A methionine stood out at this site, a flexible, oily side chain in a loop studded with lysines. It belonged to a bacterial DUF3347 domain-containing protein, our target.

The target sequence: MFKQTLIIAFTAVAVCSSAVSAQHEHHQHEKEQKKHSEHKMPMNTMPEFNEKELGKVYMHYLHLKSALVASDNKEAGKSAKMLAASLKEVKIMDAAYKDALAVSKASDLAGRRKAFATLSILMADKFKGNLESGEIYVAFCPMANKNKGAYWLSAEKEIKNPYFGDKMLKCGSVKDVIK

The starting design, a 72-residue minibinder: QHLEPYKYKNLEDLLRELREQARMFQESARERYEKIKEKGDPKELEEFMEEYEEMMENFMEYMREKLEEFNQ

Predicted complex (target, then binder):
Amino acid sequence: MFKQTLIIAFTAVAVCSSAVSAQHEHHQHEKEQKKHSEHKMPMNTMPEFNEKELGKVYMHYLHLKSALVASDNKEAGKSAKMLAASLKEVKIMDAAYKDALAVSKASDLAGRRKAFATLSILMADKFKGNLESGEIYVAFCPMANKNKGAYWLSAEKEIKNPYFGDKMLKCGSVKDVIK
Amino acid sequence: QHLEPYKYKNLEDLLRELREQARMFQESARERYEKIKEKGDPKELEEFMEEYEEMMENFMEYMREKLEEFNQ
Repeated sequence: MFKQTLIIAFTAVAVCSSAVSAQHEHHQHEKEQKKHSEHKMPMNTMPEFNEKELGKVYMHYLHLKSALVASDNKEAGKSAKMLAASLKEVKIMDAAYKDALAVSKASDLAGRRKAFATLSILMADKFKGNLESGEIYVAFCPMANKNKGAYWLSAEKEIKNPYFGDKMLKCGSVKDVIK
Repeated sequence: QHLEPYKYKNLEDLLRELREQARMFQESARERYEKIKEKGDPKELEEFMEEYEEMMENFMEYMREKLEEFNQ
């Protein structure tokens, strides 16, 4: 069973790698992206919001995302609690607030990540149209949430998956940009 | 809500996505396997293999579902 699973995975990639020139073009794009992002200043990664309070909300969202990327259950709970508090502070008490609370009250990473999927969609709606400058990347992993797919928001183009952490850190791709 | 379930434009777009996900999948699995092999912890290896098998099964089911939906 285990050897067959590994062999299947290696075979699938070998077949994909030997297929057509599309793979060659993909490799070239990856190299250019690495060059461009290698020594970029961190300030390029944070947008400016028309309302300052949304900047705080976004910062807490990013801390929560990072905790999920690190598979840090305690930090994820703490960050979600701070995100919920920041939403309440700016009087956003709708479904986004309720989902932030759900992330904070979940007892394990699986529960937090399930609620985080819905939260991410609602947070995208809150940020859209509210940037004065900069960008927020909208990433998507099709295998997250039991293959239903899930989005997340990132200050960077680099994929660091919050639903799988190190198990599949690079799962996903940028599908949209909020400007 | 502005974010809708993602839809692929055509078969080639879907196949490109599937190839990329398979490549990233193998890369991640190889890196984790090599770290576990260096430590030599049999429990950690067993957990990895179970998780990997589950993720592969889910990925293959995802591929089948999308190809069927696309052809309908």

Every structure and binding verdict here came from prediction, and none was measured.

The binder began with a loop that lay against the target's Ile121, Ala124 and Tyr151. Two helices followed, facing that methionine, Met168, and the nearby Pro142 and Met143. Each candidate was compared with the baseline, the best design up to that point.

## Position 2

The first candidate changed histidine 2 to valine in the binder's loop, where histidine grazed the target's Asp125 and Lys128. The change seemed to leave predicted affinity intact. Valine only brushed the target's Ile121 and Asp125, so one marginal contact had apparently replaced another. The baseline stayed.

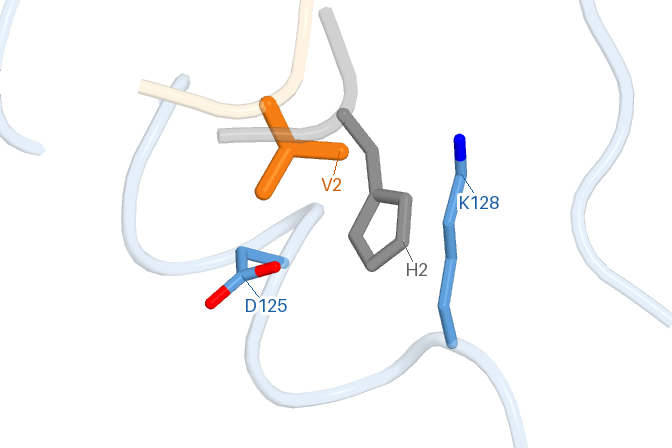
Histidine 2 to valine near the target's Asp125 and Lys128, with the old binder laid onto the new pose, the old side chain gray, the new one orange and target residues blue. Here and below, any dashes link polar atoms that lie close in one sampled model; a bond that most other predictions lack is treated as absent in the text.

## Position 53

Next came glutamate 53 to asparagine, in the second helix, where glutamate skimmed the target's Phe2. This variant was predicted to engage the target about as strongly as the baseline, and was set aside. Asparagine just reached the target's Thr5, and the charge probably mattered little at this fringe.

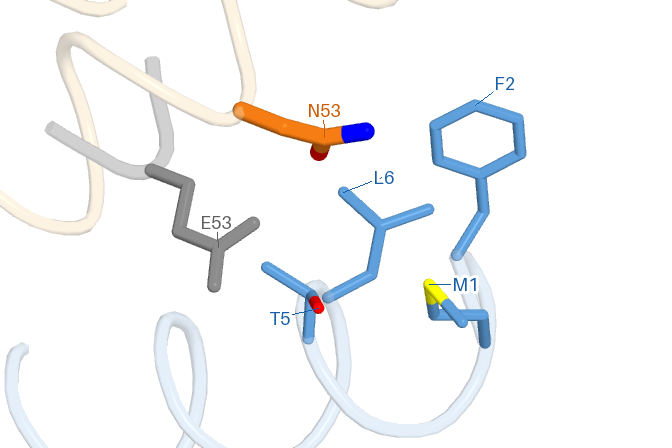
Glutamate 53 to asparagine, with the target's Phe2, Thr5 and Leu6.

## Position 25

In the first helix, we changed phenylalanine 25 to leucine. The ring had rested against the target's Met168. Modelled engagement was comparable to the baseline's. However, the leucine could not be placed reliably, so we could not tell whether it filled the same role. Phenylalanine stayed.

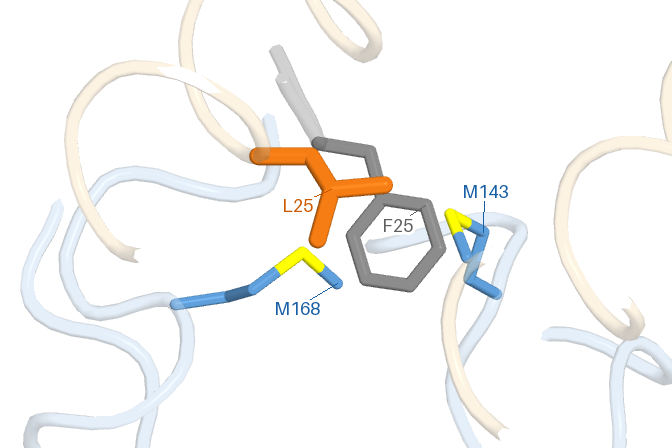
Phenylalanine 25 to leucine, with the target's Met143 and Met168.

## Position 62

This candidate changed tyrosine 62 to methionine in the second helix, where tyrosine lay against the target's Pro142 and Asn147. The change seemed to enhance predicted affinity and entered the baseline.

Methionine kept those partners and added the target's Met143. The binder also resettled, letting its Gln21 hydrogen-bond to the backbone of the target's Gly172. A flexible, nonpolar chain may have fitted the proline and methionine surface better than a rigid ring.

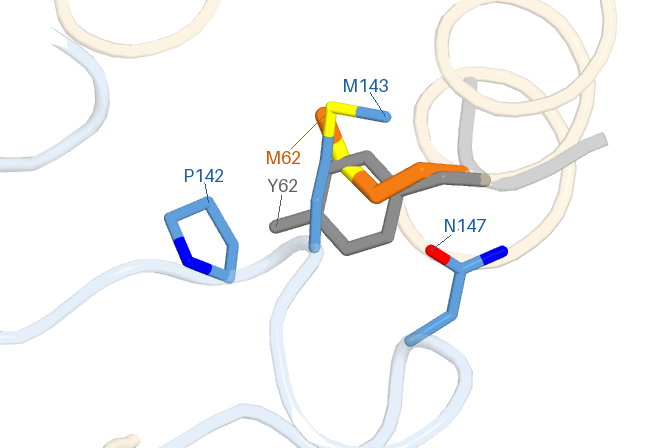
Tyrosine 62 to methionine, with the target's Pro142, Met143 and Asn147.

## Position 48

We then tried phenylalanine 48 to tyrosine, at a second-helix position with no lasting target contact. The variant was predicted to bind about as strongly as the baseline and was not retained. Tyrosine found no steady partner either, and the binder's Gln26 left the target's Val13 at no apparent cost.

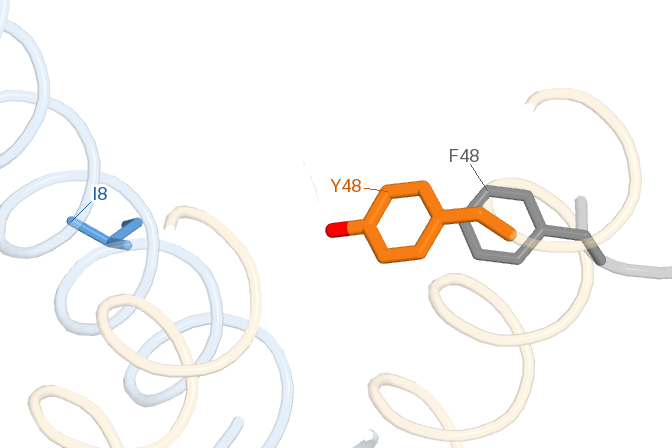
Phenylalanine 48 to tyrosine, with the target's Ile8.

## Position 24

Here the change was methionine 24 to glutamine, in the first helix, where methionine leaned on the target's Lys170. Computed engagement was comparable, so methionine remained. Glutamine leaned on the same lysine, and its amide apparently had nothing extra to offer in this arrangement.

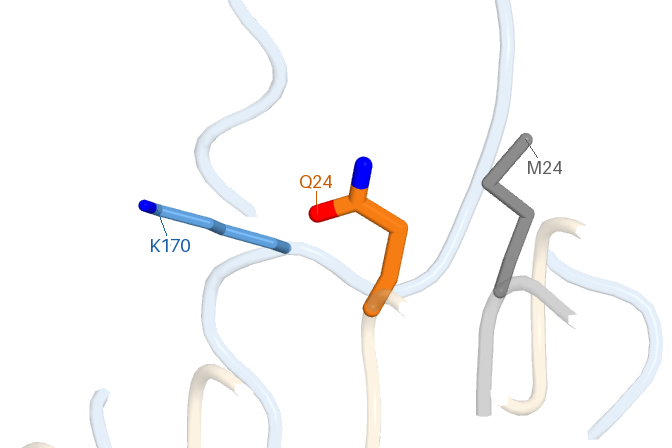
Methionine 24 to glutamine, with the target's Lys170.

## Position 52

Back in the second helix, we tried tyrosine 52 to phenylalanine. Tyrosine had no consistent target partner. Removing its hydroxyl seemed to leave predicted affinity intact, and the baseline stood. Phenylalanine made no consistent contact either, which probably explained the indifference.

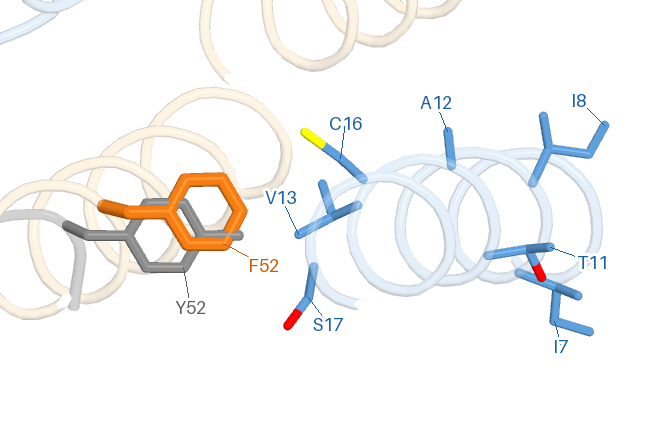
Tyrosine 52 to phenylalanine, with target residues including Ile8, Thr11 and Val13.

## Positions 28 and 51

This candidate combined serine 28 to threonine in the first helix with glutamate 51 to aspartate in the second. Serine had grazed the target's Leu169 and Lys170, while glutamate lay along its Lys167. The variant was predicted to engage the target more strongly, and both changes joined the baseline.

Threonine nestled against the target's Met168 and Leu169 and hydrogen-bonded to the backbone of Lys170, plausibly because it offers a methyl group alongside its hydroxyl. Aspartate stayed against the target's Lys167, which gained a salt bridge with the binder's Glu54 and contact with the binder's Met55. This comparison could not divide the credit between the changes.

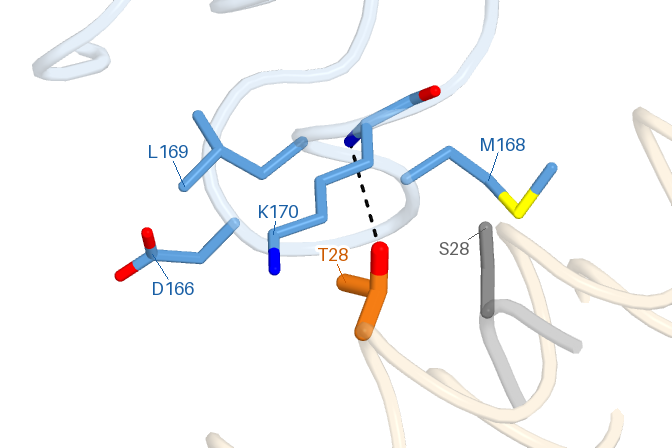
Serine 28 to threonine, with the target's Met168, Leu169 and Lys170.

## Positions 4 and 22

We paired glutamate 4 to alanine, in the loop, with alanine 22 to glutamine, in the first helix. Glutamate had made a backbone hydrogen bond to the target's Tyr151, and alanine had brushed its Val13. Modelled engagement was comparable, and neither change was kept.

The backbone bond survived, as it needed no particular side chain. Glutamine settled onto the target's Val13, while the binder's Tyr52 lost a contact it had by then made with the target's Phe10.

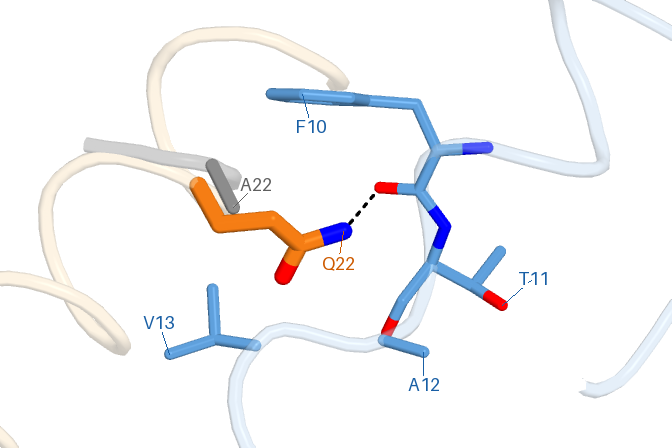
Alanine 22 to glutamine, with the target's Phe10 through Val13.

## Position 21

Next was glutamine 21 to threonine, in the first helix. Glutamine had touched the target's Pro142 and Gly172, hydrogen-bonding to the glycine's backbone. The change seemed to enhance predicted affinity and was carried forward.

Threonine gave up that bond and sat against the target's Met143. As the binder moved, its Glu17 reached the target's Pro142, and its Met24 reached the target's Cys171 and Gly172. The shorter side chain probably let the helix seat more snugly.

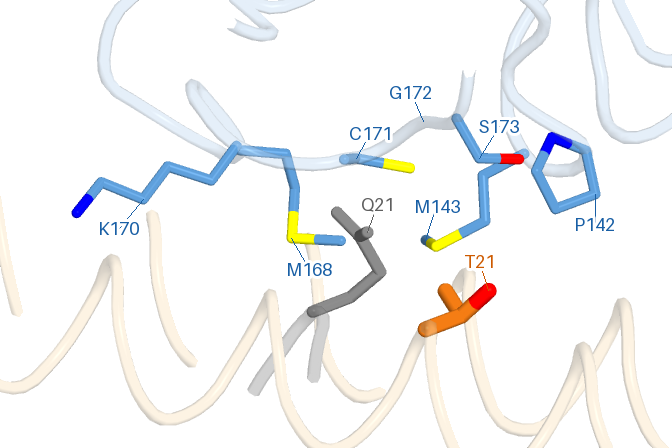
Glutamine 21 to threonine, with target residues including Pro142, Met143 and Gly172.

## Position 24 again

We returned to methionine 24 to glutamine, with methionine now touching the target's Lys170, Cys171 and Gly172. This variant was predicted to engage the target more strongly and became the baseline.

Glutamine kept those contacts and hydrogen-bonded to the backbone of the target's Gly172, the partner that position 21 had released. The same change had been neutral earlier, so its value likely depended on the intervening changes bringing that backbone within reach and leaving it free.

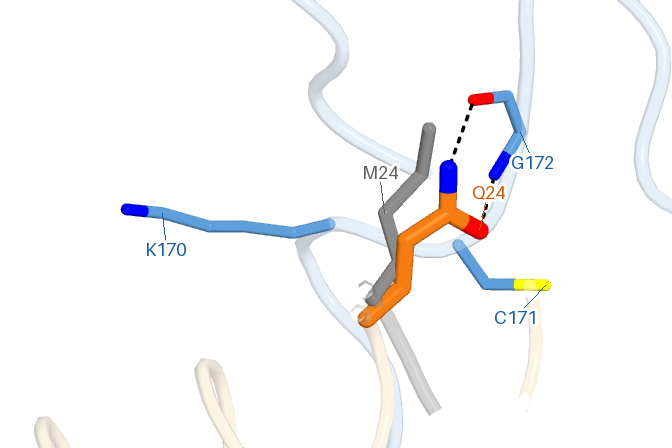
Methionine 24 to glutamine, with the target's Lys170, Cys171 and Gly172.

## Positions 2 and 32

This candidate joined histidine 2 to asparagine with arginine 32 to asparagine. Histidine now lay against the target's Asp125 and hydrogen-bonded to it, while arginine, in the first helix, rested on the target's Asp166. Predicted engagement was reduced, and the pair was dropped.

The binder's Asn2 touched the target's Ile121 and made a backbone hydrogen bond with Asp125, while Asn32 bonded to the backbone of the target's Asp166. The salt bridge to the target's Lys167 passed from the binder's Glu54 to Asp51. Shorter, neutral side chains may have suited the target's aspartates less well, but neither change could be blamed alone.

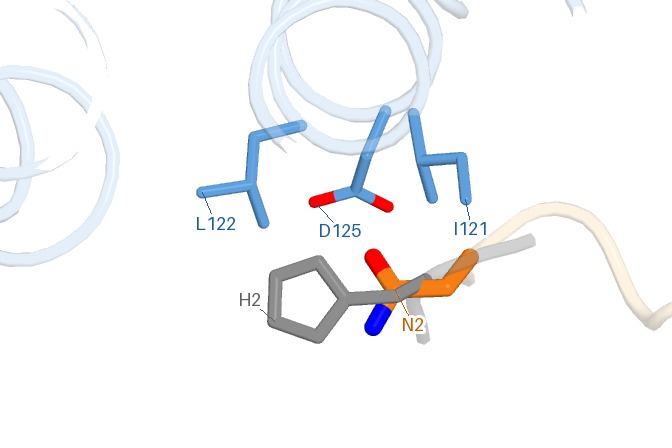
Histidine 2 to asparagine, with the target's Ile121, Leu122 and Asp125.

## Positions 3 and 38

We combined leucine 3 to tyrosine with glutamate 38 to alanine. Leucine, in the loop, sat among the target's Ile121, Ala124 and Tyr151, whereas glutamate, in the first helix, had no steady partner. The pair seemed to leave predicted affinity intact and was not adopted.

Tyrosine extended to the target's Val138 and Asp176 and hydrogen-bonded to Lys128 and Asp176. Alanine made no lasting contact, and the binder's His2 stopped resting against the target's Asp125, perhaps offsetting the gains.

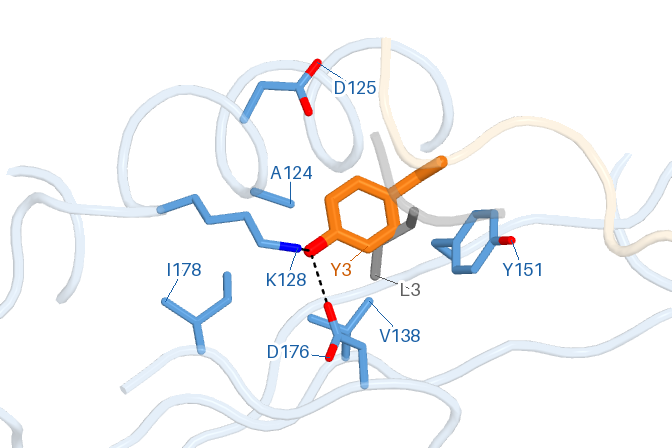
Leucine 3 to tyrosine, with target residues including Lys128, Tyr151 and Asp176.

## Position 3

We also tried leucine 3 to tyrosine alone, from the same nonpolar patch on the target. The variant was predicted to bind about as strongly as the baseline, so leucine stayed. Tyrosine again bonded to the target's Asp176, and the binder's His2 again lost its close fit against the target's Asp125. The larger ring apparently traded one contact for another, and the change at position 38 had probably mattered little.

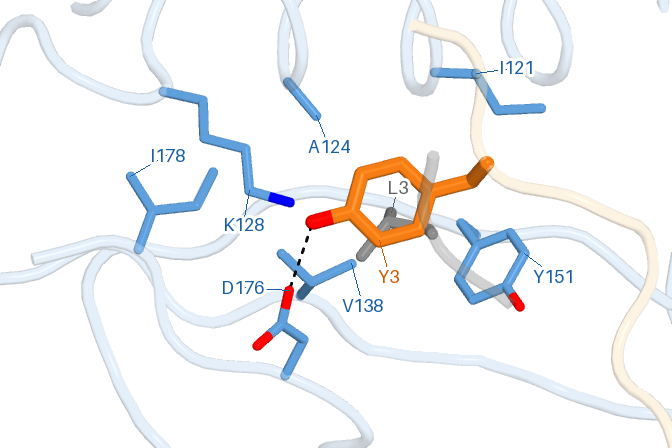
Leucine 3 to tyrosine, with target residues including Ile121, Tyr151 and Asp176.

## Position 51

Then came aspartate 51 to glutamate, restoring the original residue where aspartate lay against the target's Lys167. Computed engagement was reduced, and aspartate stayed.

Glutamate still touched that lysine, but the salt bridge from the binder's Glu54 disappeared. With the charge unchanged, length was the likely cause: the shorter acid may have left the lysine room to pair with Glu54.

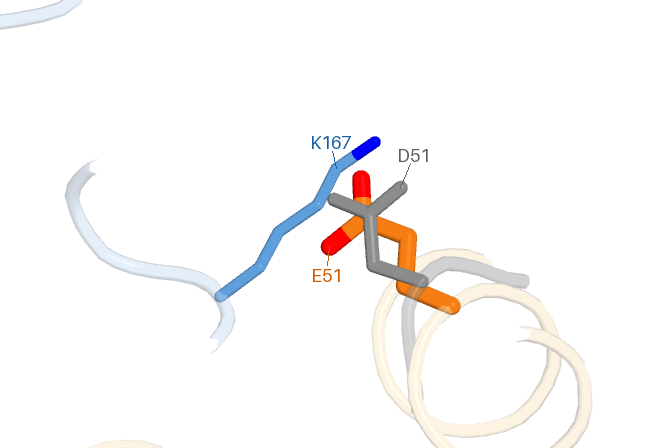
Aspartate 51 to glutamate, with the target's Lys167.

## Position 23

In the first helix, we changed arginine 23 to glutamine. Arginine had no persistent target contact. The change seemed to leave predicted affinity intact and was not kept. Glutamine found no regular partner either, suggesting that this position lay outside the working interface.

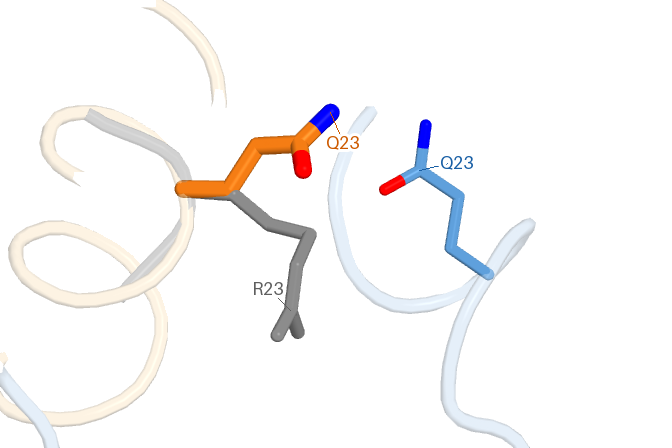
Arginine 23 to glutamine, with the target's own Gln23 and the old binder laid onto the new pose.

## Position 27

This candidate changed glutamate 27 to aspartate in the first helix, where glutamate lay along the target's Lys170 and formed a salt bridge with it. The variant was predicted to engage the target about as strongly as the baseline, which stood. Aspartate hardly reached the lysine, so that bridge was apparently dispensable, perhaps because the binder's Glu31 could also pair with it.

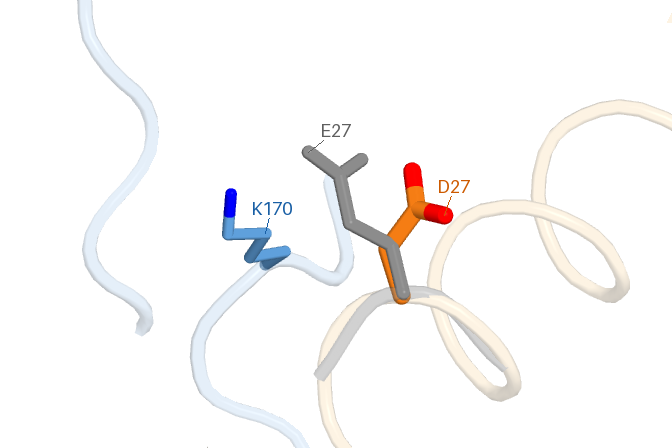
Glutamate 27 to aspartate, with the target's Lys170 and the old binder laid onto the new pose.

## The design and its target

The best design carried Thr21, Gln24, Thr28, Asp51 and Met62. It was predicted to bind far better than the start, with a confidently modelled interface.

Its sequence: QHLEPYKYKNLEDLLRELRETARQFQETARERYEKIKEKGDPKELEEFMEDYEEMMENFMEMMREKLEEFNQ

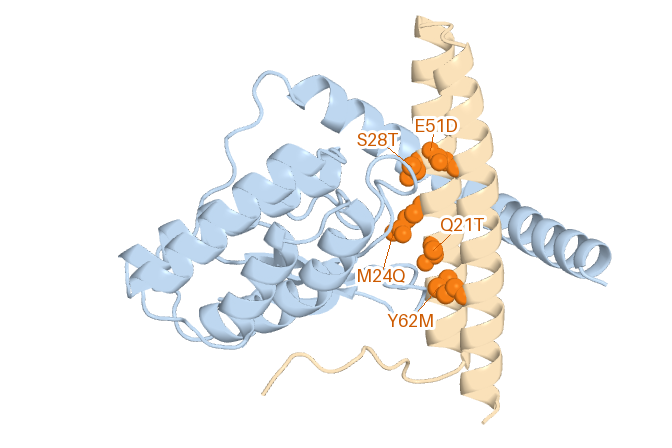
The whole final complex, with the target pale blue, the binder pale orange and side chains that differ from the start as orange spheres.

The predictions favored nonpolar cover for the target's methionines. The binder's Thr21, Phe59 and Met62 met Met143, while its Phe25, Thr28 and Met55 met Met168. They also favored polar groups that reached the backbone of the target's loop, with Gln24 bonding to Gly172 once position 21 was short, and Thr28 bonding to Lys170. Beside the target's Lys167, they preferred a short acid at position 51, with Glu54 supplying the salt bridge.

In the binder's loop, Leu3 sufficed for the target's nonpolar patch, position 4 contributed through its backbone, and Tyr6 lay against the target's Phe140 and Lys175. The predictions argued against lengthening the acid at 51, or replacing His2 and Arg32 together with asparagines. They offered no reward for enlarging position 3 or for the changes tried at peripheral positions such as 23, 48, 52 and 53.